Biochemist: The target is the antitoxin Xre/MbcA/ParS-like toxin-binding domain-containing protein from Rhodanobacter, and the binder is an 85-residue minibinder.
Target sequence: MRLQARKMKGGIKSKNSAVRKMVVKTVTRRILKPLRHVEALEAVRSGLLPQELNILIERGYARAELVRLVGPRSTIERKLSGSIRLDLQESDRLARLSRIIAKAEAVFGNAEKARHWMERPSSRLPRGESPLSLLDTDGGTQVVTERLLQIEHGIFA
Starting binder sequence: SSERDLVDEFAEFMEKYVDKIDDEIVRIIDENEDKSAEEIKKKILEFVEKFAEEKQKEFAKISLLPHAFKELYKLFVKLYRKELS

Modelled complex:
């Protein structure tokens, strides 16, 4: 009697709990799959505001160079002062700029060291330009990205 | 695109927390086995909302794009709510 009652209650409760736990555990992974979807791109774009440049200015980067890297100076200055949304190309350039600087901060472990590296011209880079100045093109951005990965892995410090 | 790279970075970041999220959800279910499925779903969502707010605030301290990542955390909560409904 006692063993049978325990088995019946434990089995029913255990089955329900196990099924519920299994269903819920897969929810997080199912949610992470669609994050590469159009909704996620639209969400991140809605948060790419021109005032995000102020964070980089506070990091010590020259305003004029930051503005140049995002778009035409008069256009970006107007949008910055008026809190006007960036267009598609400007948003992508802001995201590119900020992503690379954040990577540099992670690689060097220090925002000031990252800025010094980003702003310093180097003979090891195309035309002897700084990593920061190279971010105006996809090709220059790829060069800087590869260089940061090499430094991170101790290849060409 | 750089925007797609940001989304990918967020997804990779969230992958690191899947086990922590799952462990807390299991605890919520275990502590509320006598409750309805709707009550359990509500408690799970309250946890997810709090988790998302906490992570957004932590990231805002060091993030160069705090508003962009805030929108991705909001989307994560929205998708969770939709899936549990």
């Amino acid at each position: 009697m006692r063993l049978q009652a325990r088995k019946m209650k434990g089995g029913i409760k255990s089955k329900n709990s196990a099924v519920r736990k299994m269903v819920v555990k897969t929810v997080t992974r199912r949610i992470l799959k669609p994050l590469r979807h159009v909704e996620a791109l639209e969400a991140v774009r809605s948060g790419l505001l021109p005032q995000e440049l102020n964070i980089l200015i506070e990091r010590g980067y020259a305003r004029a160079e930051l503005v140049r890297l995002v778009g035409p100076r008069s256009t970006i200055e107007r949008k910055l002062s008026g809190s006007i949304r960036l267009d598609l190309q400007e948003s992508d350039r802001l995201a590119r700029l900020s992503r690379i600087i954040a990577k540099a901060e992670a690689v060097f472990g220090n925002a000031e060291k990252a800025r010094h590296w980003m702003e310093r011209p180097s003979s090891r880079l195309p035309r002897g330009e700084s990593p920061l100045s190279l971010l105006d093109t996809d090709g220059g951005t790829q060069v800087v990205t590869e260089r940061l990965l090499q430094i991170e892995h101790g290849i060409f410090a | 695109s750089s925007e797609r790279d940001l989304v990918d970075e967020f997804a990779e970041f969230m992958e690191k927390y899947v086990d922590k999220i799952d462990d807390e959800i299991v605890r919520i279910i275990d502590e509320n086995e006598d409750k309805s499925a709707e009550e359990i779903k509500k408690k799970i969502l309250e946890f997810v909302e709090k988790f998302a707010e906490e992570k957004q605030k932590e990231f805002a301290k060091i993030s160069l794009l705090p508003h962009a990542f805030k929108e991705l955390y909001k989307l994560f909560v929205k998708l969770y709510r939709k899936e549990l409904s």

Structural biologist: Everything said here about binding, contacts and outcomes alike, comes from computed structures and not from measurement.

Biochemist: Then take the first step, S2→F, near the start of the binder's helix 1. After this mutation, does the binder bind the target more or less avidly?

Structural biologist: Apparently neither; predicted binding looks unchanged, so the starting design remains the working design. S2 rests against the target's D92, A95 and R96, and its backbone hydrogen-bonds to D92. F2 keeps that backbone bond and reaches L48, L88 and S91 as well. The phenyl ring suits the greasy L48 and L88, but the binder's neighboring E3 loses its packing on the target's V44, R45 and L48, which may offset the gain.

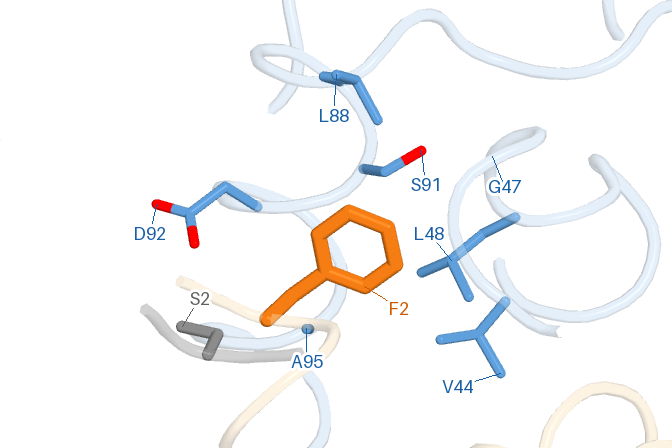
Close-up of S2→F, with the old side chain in gray, the new one in orange and the target's residues, including L48, L88, D92 and A95, in blue. Throughout, dashed lines are the polar contacts of just the one model drawn; only those that persist from model to model count as bonds in the text.

Biochemist: Good or bad for binding: L6→F, one turn further along helix 1?

Structural biologist: Bad, by the prediction, and plainly so; L6 stays. L6 packs on the target's A95 and R99. F6 still touches R99 but swaps A95 for V44. Elsewhere, the binder's E33 loses a hydrogen bond to the target's S17, and A68 loses a backbone-to-backbone one with G47. My inference is that the bulkier ring doesn't fit where leucine did.

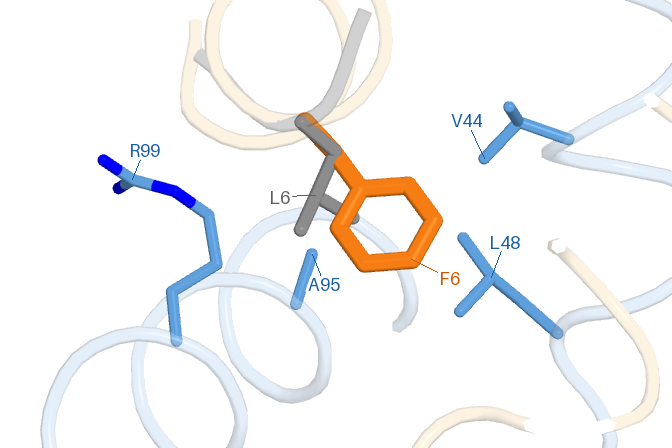
Close-up of L6→F beside the target's V44, L48, A95 and R99.

Biochemist: Next is a triple, E3→F + E71→F + E83→I. E3 is on helix 1, and the other two are on helix 3. Could it cost the binder some of its grip on the target?

Structural biologist: Yes, the grip is predicted to loosen, and the working design is unchanged. E3 has a salt bridge with the target's R45, and E83 has one with R30; both disappear. F3 packs on A43 and L48, and I83 on V27 and I31, while F71 makes only marginal contact with E39, where E71 had packed on A43. Trading acids for greasy groups probably wastes the target's positive charges, though the step can't say which mutation does the harm.

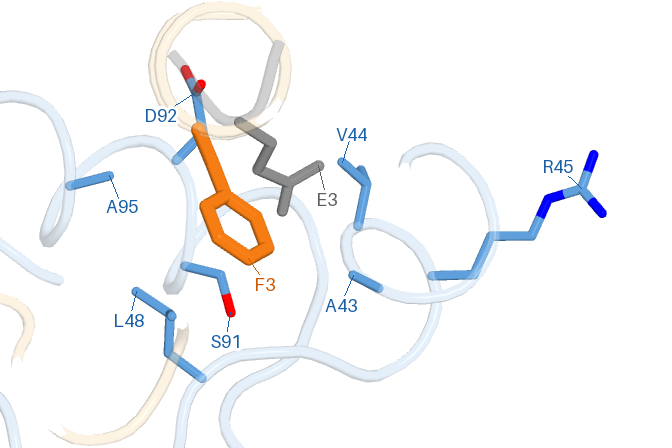
Close-up of E3→F, with the target's V44, R45, L48 and D92 among the residues drawn.

Biochemist: H67→D is in the loop leading into helix 3. Label the variant as gain, loss or neutral with respect to binding.

Structural biologist: Neutral, as modelled, so H67 is kept. H67 packs on the target's G47, L49 and E52 and hydrogen-bonds to E52. D67 holds on to E52 through its backbone, but sets a negative side chain near that acid. The likely reading is that the retained hydrogen bond makes up for the like charges and the lost packing.

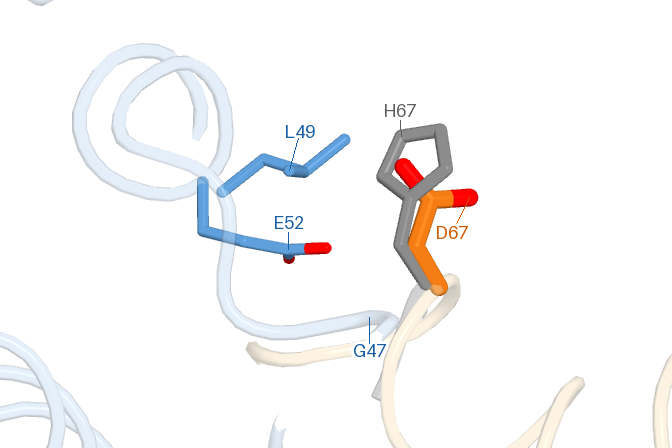
Close-up of H67→D beside the target's G47, L49 and E52.

Biochemist: Now S2→F returns in company: S2→F + D5→Y + L75→Y, the first two on helix 1 and the third on helix 3. Assuming this variant were built, would it beat the running best at binding the target?

Structural biologist: Most likely, yes; it is predicted to be plainly better and becomes the working design. F2 packs on the target's G47, L48, L88, S91 and D92. D5 had a salt bridge with R99; Y5 gives that up but still packs on R99. Y75 keeps L35 and A40 while dropping E39 and A43. S2→F alone changed nothing, so the gain presumably needs D5→Y, L75→Y or the combination, and this step can't separate them.

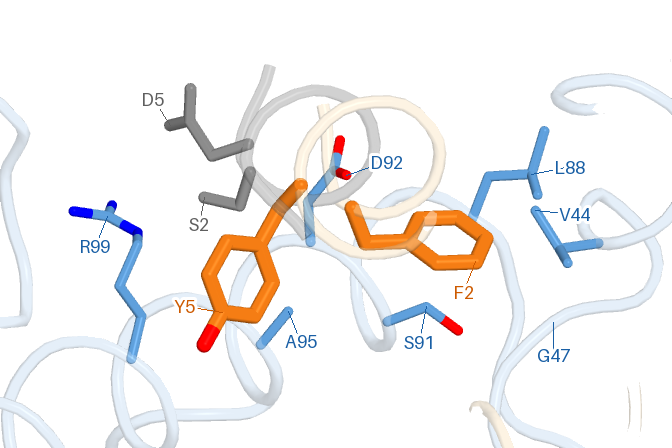
Close-up of S2→F and D5→Y, with the target's L88, D92, A95 and R99 among the residues drawn.

Biochemist: With those three in place, L64→P changes the loop before helix 3. Would it disrupt binding to the target?

Structural biologist: No, it is predicted to enhance binding, by a plain margin, and P64 is carried forward. L64 spreads over the target's L56, R59, S98, I101 and A102. P64 touches fewer residues: S98, R99 and A102. Contact count therefore doesn't explain the gain. Proline is rigid, so it may hold the loop in a shape suited to binding, but that is only an inference.

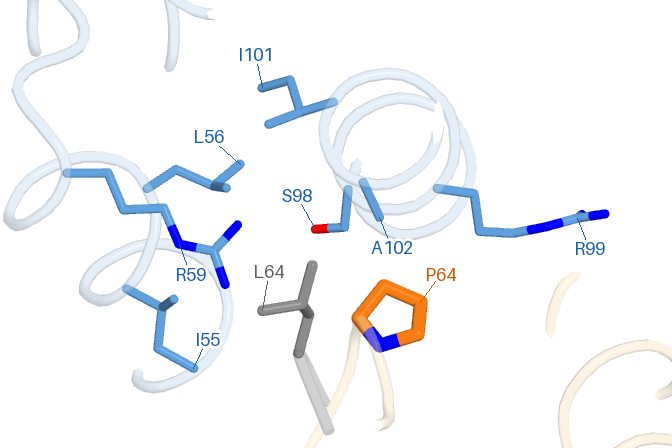
Close-up of L64→P, with the target's R59, S98, R99 and A102 among the residues drawn.

Biochemist: F59→L is on helix 2, away from the interface. After this mutation, does the binder bind the target more or less avidly?

Structural biologist: More avidly, it seems; the predicted gain is plain, and L59 joins the working design. Neither F59 nor L59 has a steady contact with the target. Small shifts appear elsewhere: the binder's E3 now packs on the target's L41, and D22 on K25, while E15 loses a salt bridge with R36. Those contacts don't really explain the result. A change in the binder's own packing is possible, but unproven.

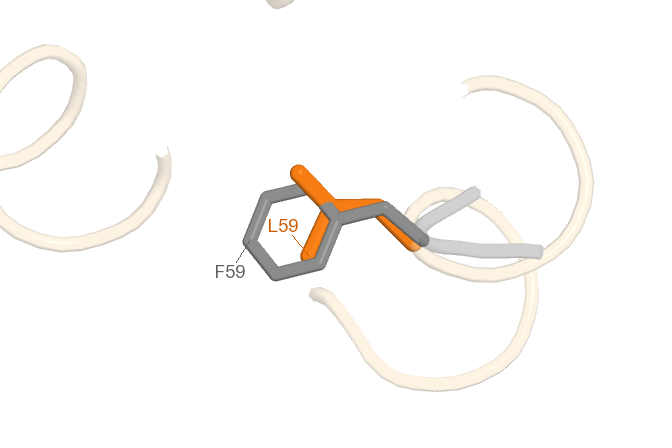
Close-up of F59→L, with no target residue close enough to be drawn.

Biochemist: Good or bad for binding: F10→I, on helix 1?

Structural biologist: Bad, and by a large predicted margin, so F10 stays. In the working design F10 has no steady contact with the target, and I10 has none either. What does change is nearby: the binder's E3 loses its packing and its salt bridge with the target's R45. Isoleucine is smaller and lacks the aromatic ring, so it may support helix 1 less well, but the contacts can't confirm that.

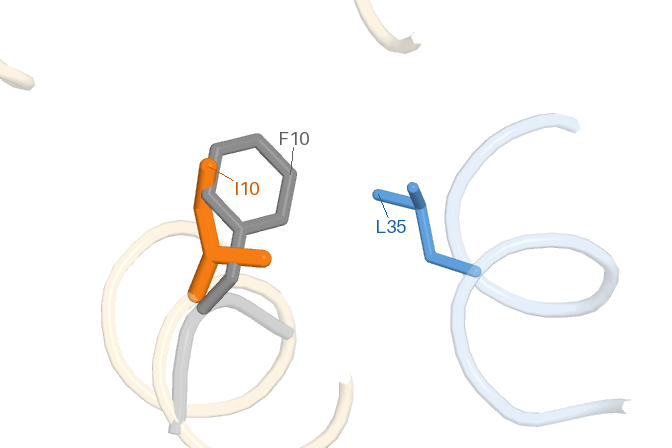
Close-up of F10→I with the target's L35.

Biochemist: L72→Y is on helix 3. Could it cost the binder some of its grip on the target?

Structural biologist: Yes, the predicted grip loosens plainly, and L72 is retained. L72 packs on the target's A40 and V44, a small, greasy patch. Y72 keeps V44 but loses A40. Three of the binder's side chains, R4, D8 and E15, pick up polar contacts with R36, yet the prediction still falls. Probably the larger, more polar tyrosine suits this patch less well than leucine.

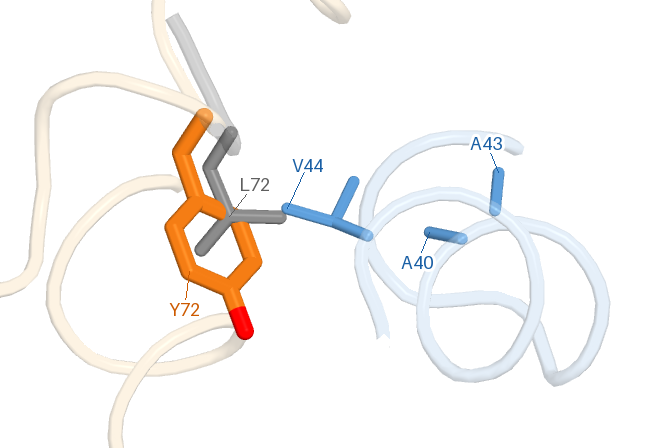
Close-up of L72→Y beside the target's A40, A43 and V44.

Biochemist: Another triple, all on helix 1: E3→Y + Y5→D + D19→Y. The middle one restores the starting residue. Label the variant as gain, loss or neutral with respect to binding.

Structural biologist: Loss, and a large one as predicted; the working design stands. Y3 keeps only L41 on the target, giving up V44 and the salt bridge with R45. D5 hardly meets R99, which Y5 had packed against. D19 had a salt bridge with the target's R29, and Y19 has no steady contact. Losing acids that face arginines is a likely contributor, but the three effects can't be told apart here.

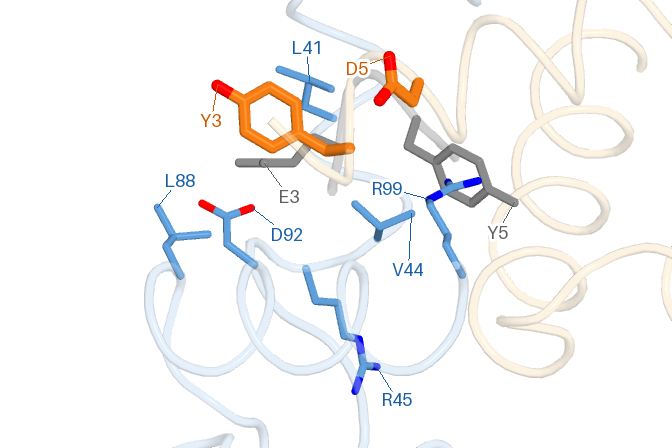
Close-up of E3→Y and Y5→D, with the target's L41, R45, D92 and R99 among the residues drawn.

Biochemist: So take Y5→D on its own. Assuming this variant were built, would it beat the running best at binding the target?

Structural biologist: Probably not; it is predicted to fall far short, and Y5 stays. This isolates the position: in the current design, tyrosine is strongly preferred to aspartate. Y5 packs on the target's R99, while D5 scarcely reaches it and doesn't recover the salt bridge seen in the starting design. The binder's E9 takes up that salt bridge instead, evidently without making good the loss. An aromatic ring can pack well against a positively charged side chain, which probably matters here.

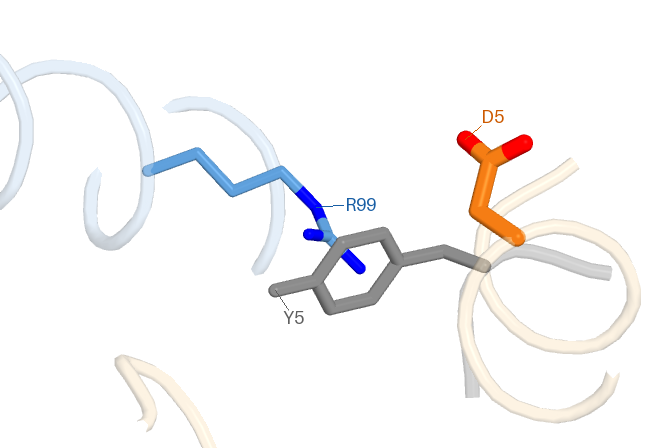
Close-up of Y5→D beside the target's R99.

Biochemist: Then E3→R + M14→L + L65→N, two on helix 1 and one in the loop before helix 3. Would it disrupt binding to the target?

Structural biologist: Yes, binding is predicted to be badly disrupted, and none of the three is kept. R3 packs on the target's V44 and L88 and its side chain hydrogen-bonds to V44's backbone, but it replaces an acid that paired with R45. L14 makes weaker contact with L32 than M14 did. N65 hydrogen-bonds to E52 and S98 where L65 had packed on L48, E52, A95 and S98. Lost charge pairing and lost greasy packing both fit the result, with the blame unassigned.

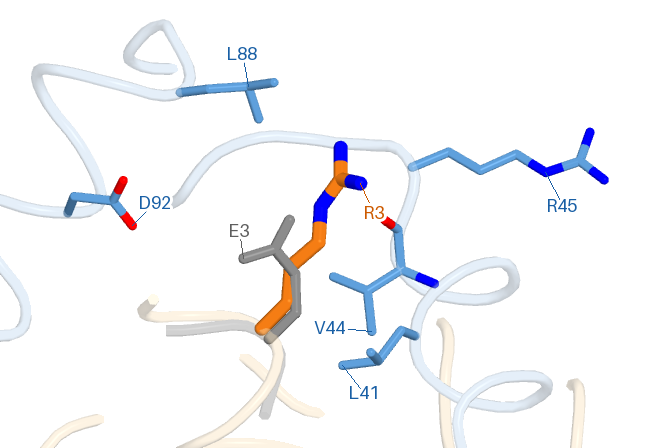
Close-up of E3→R, with the target's V44, R45, L88 and D92 among the residues drawn.

Biochemist: I21→L is a gentler swap on helix 1. After this mutation, does the binder bind the target more or less avidly?

Structural biologist: Apparently neither; predicted binding looks unchanged, and I21 remains. I21 is only at the fringe of the target's T28, and L21 packs on it more firmly. The two side chains are alike in size and greasiness, so an even result is unsurprising.

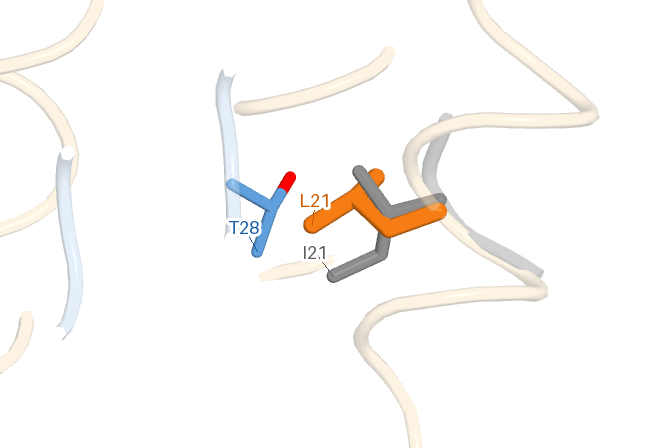
Close-up of I21→L beside the target's T28.

Biochemist: Good or bad for binding: Y80→M, on helix 3?

Structural biologist: Bad, with a large predicted loss, so Y80 stays. Y80 packs on the target's V27, T28 and I31 and also hydrogen-bonds to T28. M80 keeps V27 and I31 but loses T28 altogether. Methionine can fill greasy space but can't replace the tyrosine hydroxyl, which is a probable part of the cost. The binder's E3 also loses its salt bridge with R45.

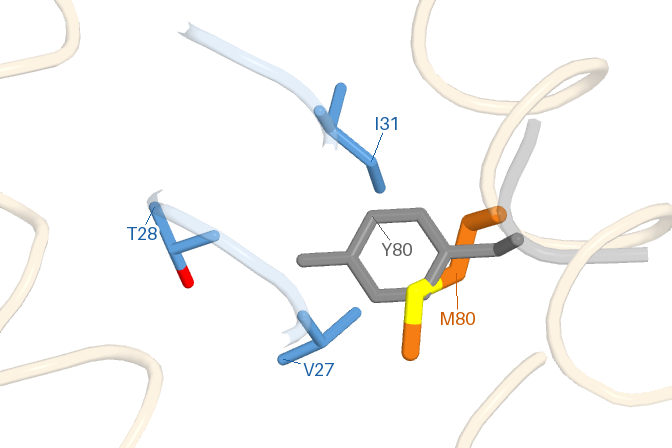
Close-up of Y80→M beside the target's V27, T28 and I31.

Biochemist: V7→F enlarges a side chain in the middle of the helix 1 contact. Could it cost the binder some of its grip on the target?

Structural biologist: Yes, the grip is predicted to loosen greatly, and V7 is kept. V7 packs on the target's A40 and L41. F7 touches more, namely L35, A40 and V44, but loses L41, and the binder's E3 loses its salt bridge with R45. The ring is probably too bulky for this spot, so added contact doesn't mean a better fit.

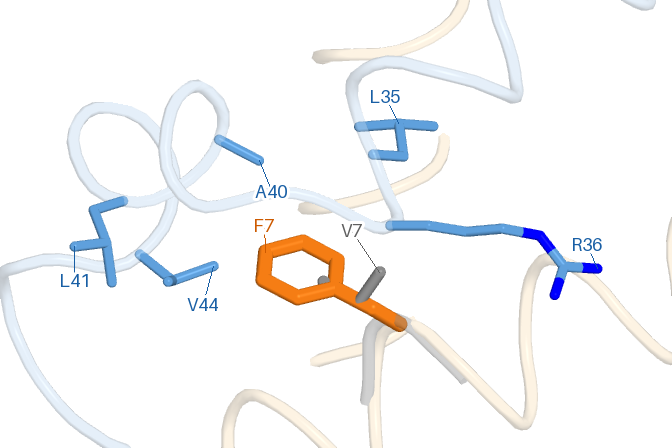
Close-up of V7→F, with the target's L35, A40, L41 and V44 among the residues drawn.

Biochemist: The same position can go the other way, with V7→S. Label the variant as gain, loss or neutral with respect to binding.

Structural biologist: Loss, again a large one by prediction, and V7 remains. S7 has only faint contact with the target's L35, R36, V38 and L41, and the packing on A40 is gone. Serine is smaller and more polar than valine, so it likely leaves this greasy patch poorly covered. E3's salt bridge with R45 is lost here too.

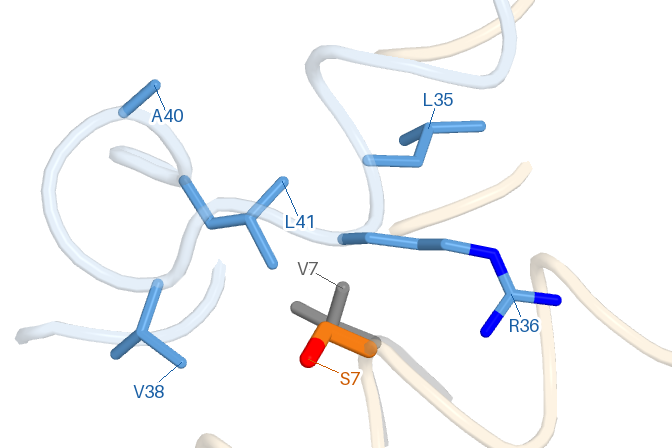
Close-up of V7→S, with the target's R36, V38, A40 and L41 among the residues drawn.

Biochemist: And E12→Y, on helix 1. Assuming this variant were built, would it beat the running best at binding the target?

Structural biologist: Probably not; it is predicted to fall plainly short, and E12 stays. Neither E12 nor Y12 makes steady contact with the target. The binder's E3 loses its salt bridge with R45, and L65 its packing on S98, but why a change at position 12 should do that isn't clear from the contacts.

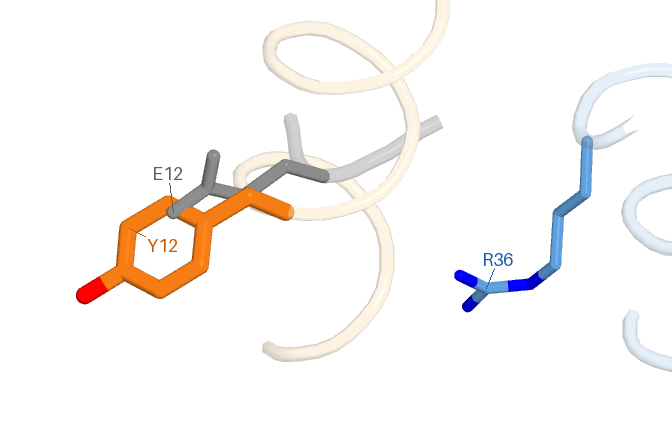
Close-up of E12→Y with the target's R36.

Biochemist: Which design is the overall best, then?

Structural biologist: The one carrying S2→F, D5→Y, F59→L, L64→P and L75→Y. It is predicted to bind far better than the starting design.
Final binder sequence: SFERYLVDEFAEFMEKYVDKIDDEIVRIIDENEDKSAEEIKKKILEFVEKFAEEKQKELAKISPLPHAFKELYKYFVKLYRKELS

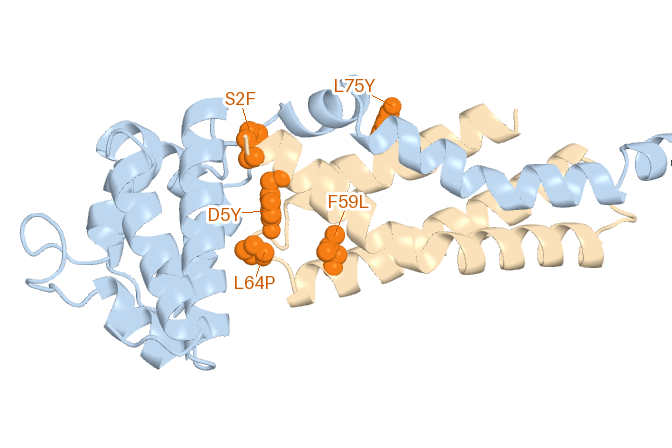
The whole final complex, with the target in pale blue, the binder in pale orange and the side chains that differ from the start as orange spheres.

Biochemist: What does this target want from a binder?

Structural biologist: The predictions favor a compact greasy core on helix 1. Valine at position 7 covers the target's A40 and L41, and both a larger and a smaller, polar replacement fare much worse. Leucine is preferred to phenylalanine at position 6, and to tyrosine at position 72 on helix 3, against A40 and V44.

Biochemist: And the aromatic and charged positions?

Structural biologist: Y5 against the target's R99 and Y80 against V27, T28 and I31 have the clearest support, each from a single swap. F2 covers L48 and L88, but showed no benefit alone. Y75 arrived in a group, so its own value is unknown. The target's arginines and lysines favor acids opposite them: E3 with R45, D19 with R29, D30 with K21 and E83 with R30. Every replacement tried at E3 came in a losing group, so keeping it is sensible but not proven.

Biochemist: What about the loop, and what should be avoided?

Structural biologist: Proline is favored at 64, and a greasy L65 looks worth keeping, though it was tested only in a group. Position 67 tolerates histidine or aspartate. Avoid forcing bulk into the tight spots at 6, 7 and 72, or giving up acids that face the target's basic residues. Don't treat residues without contacts as free to change, either: F10→I and E12→Y were predicted to hurt, while F59→L was predicted to help.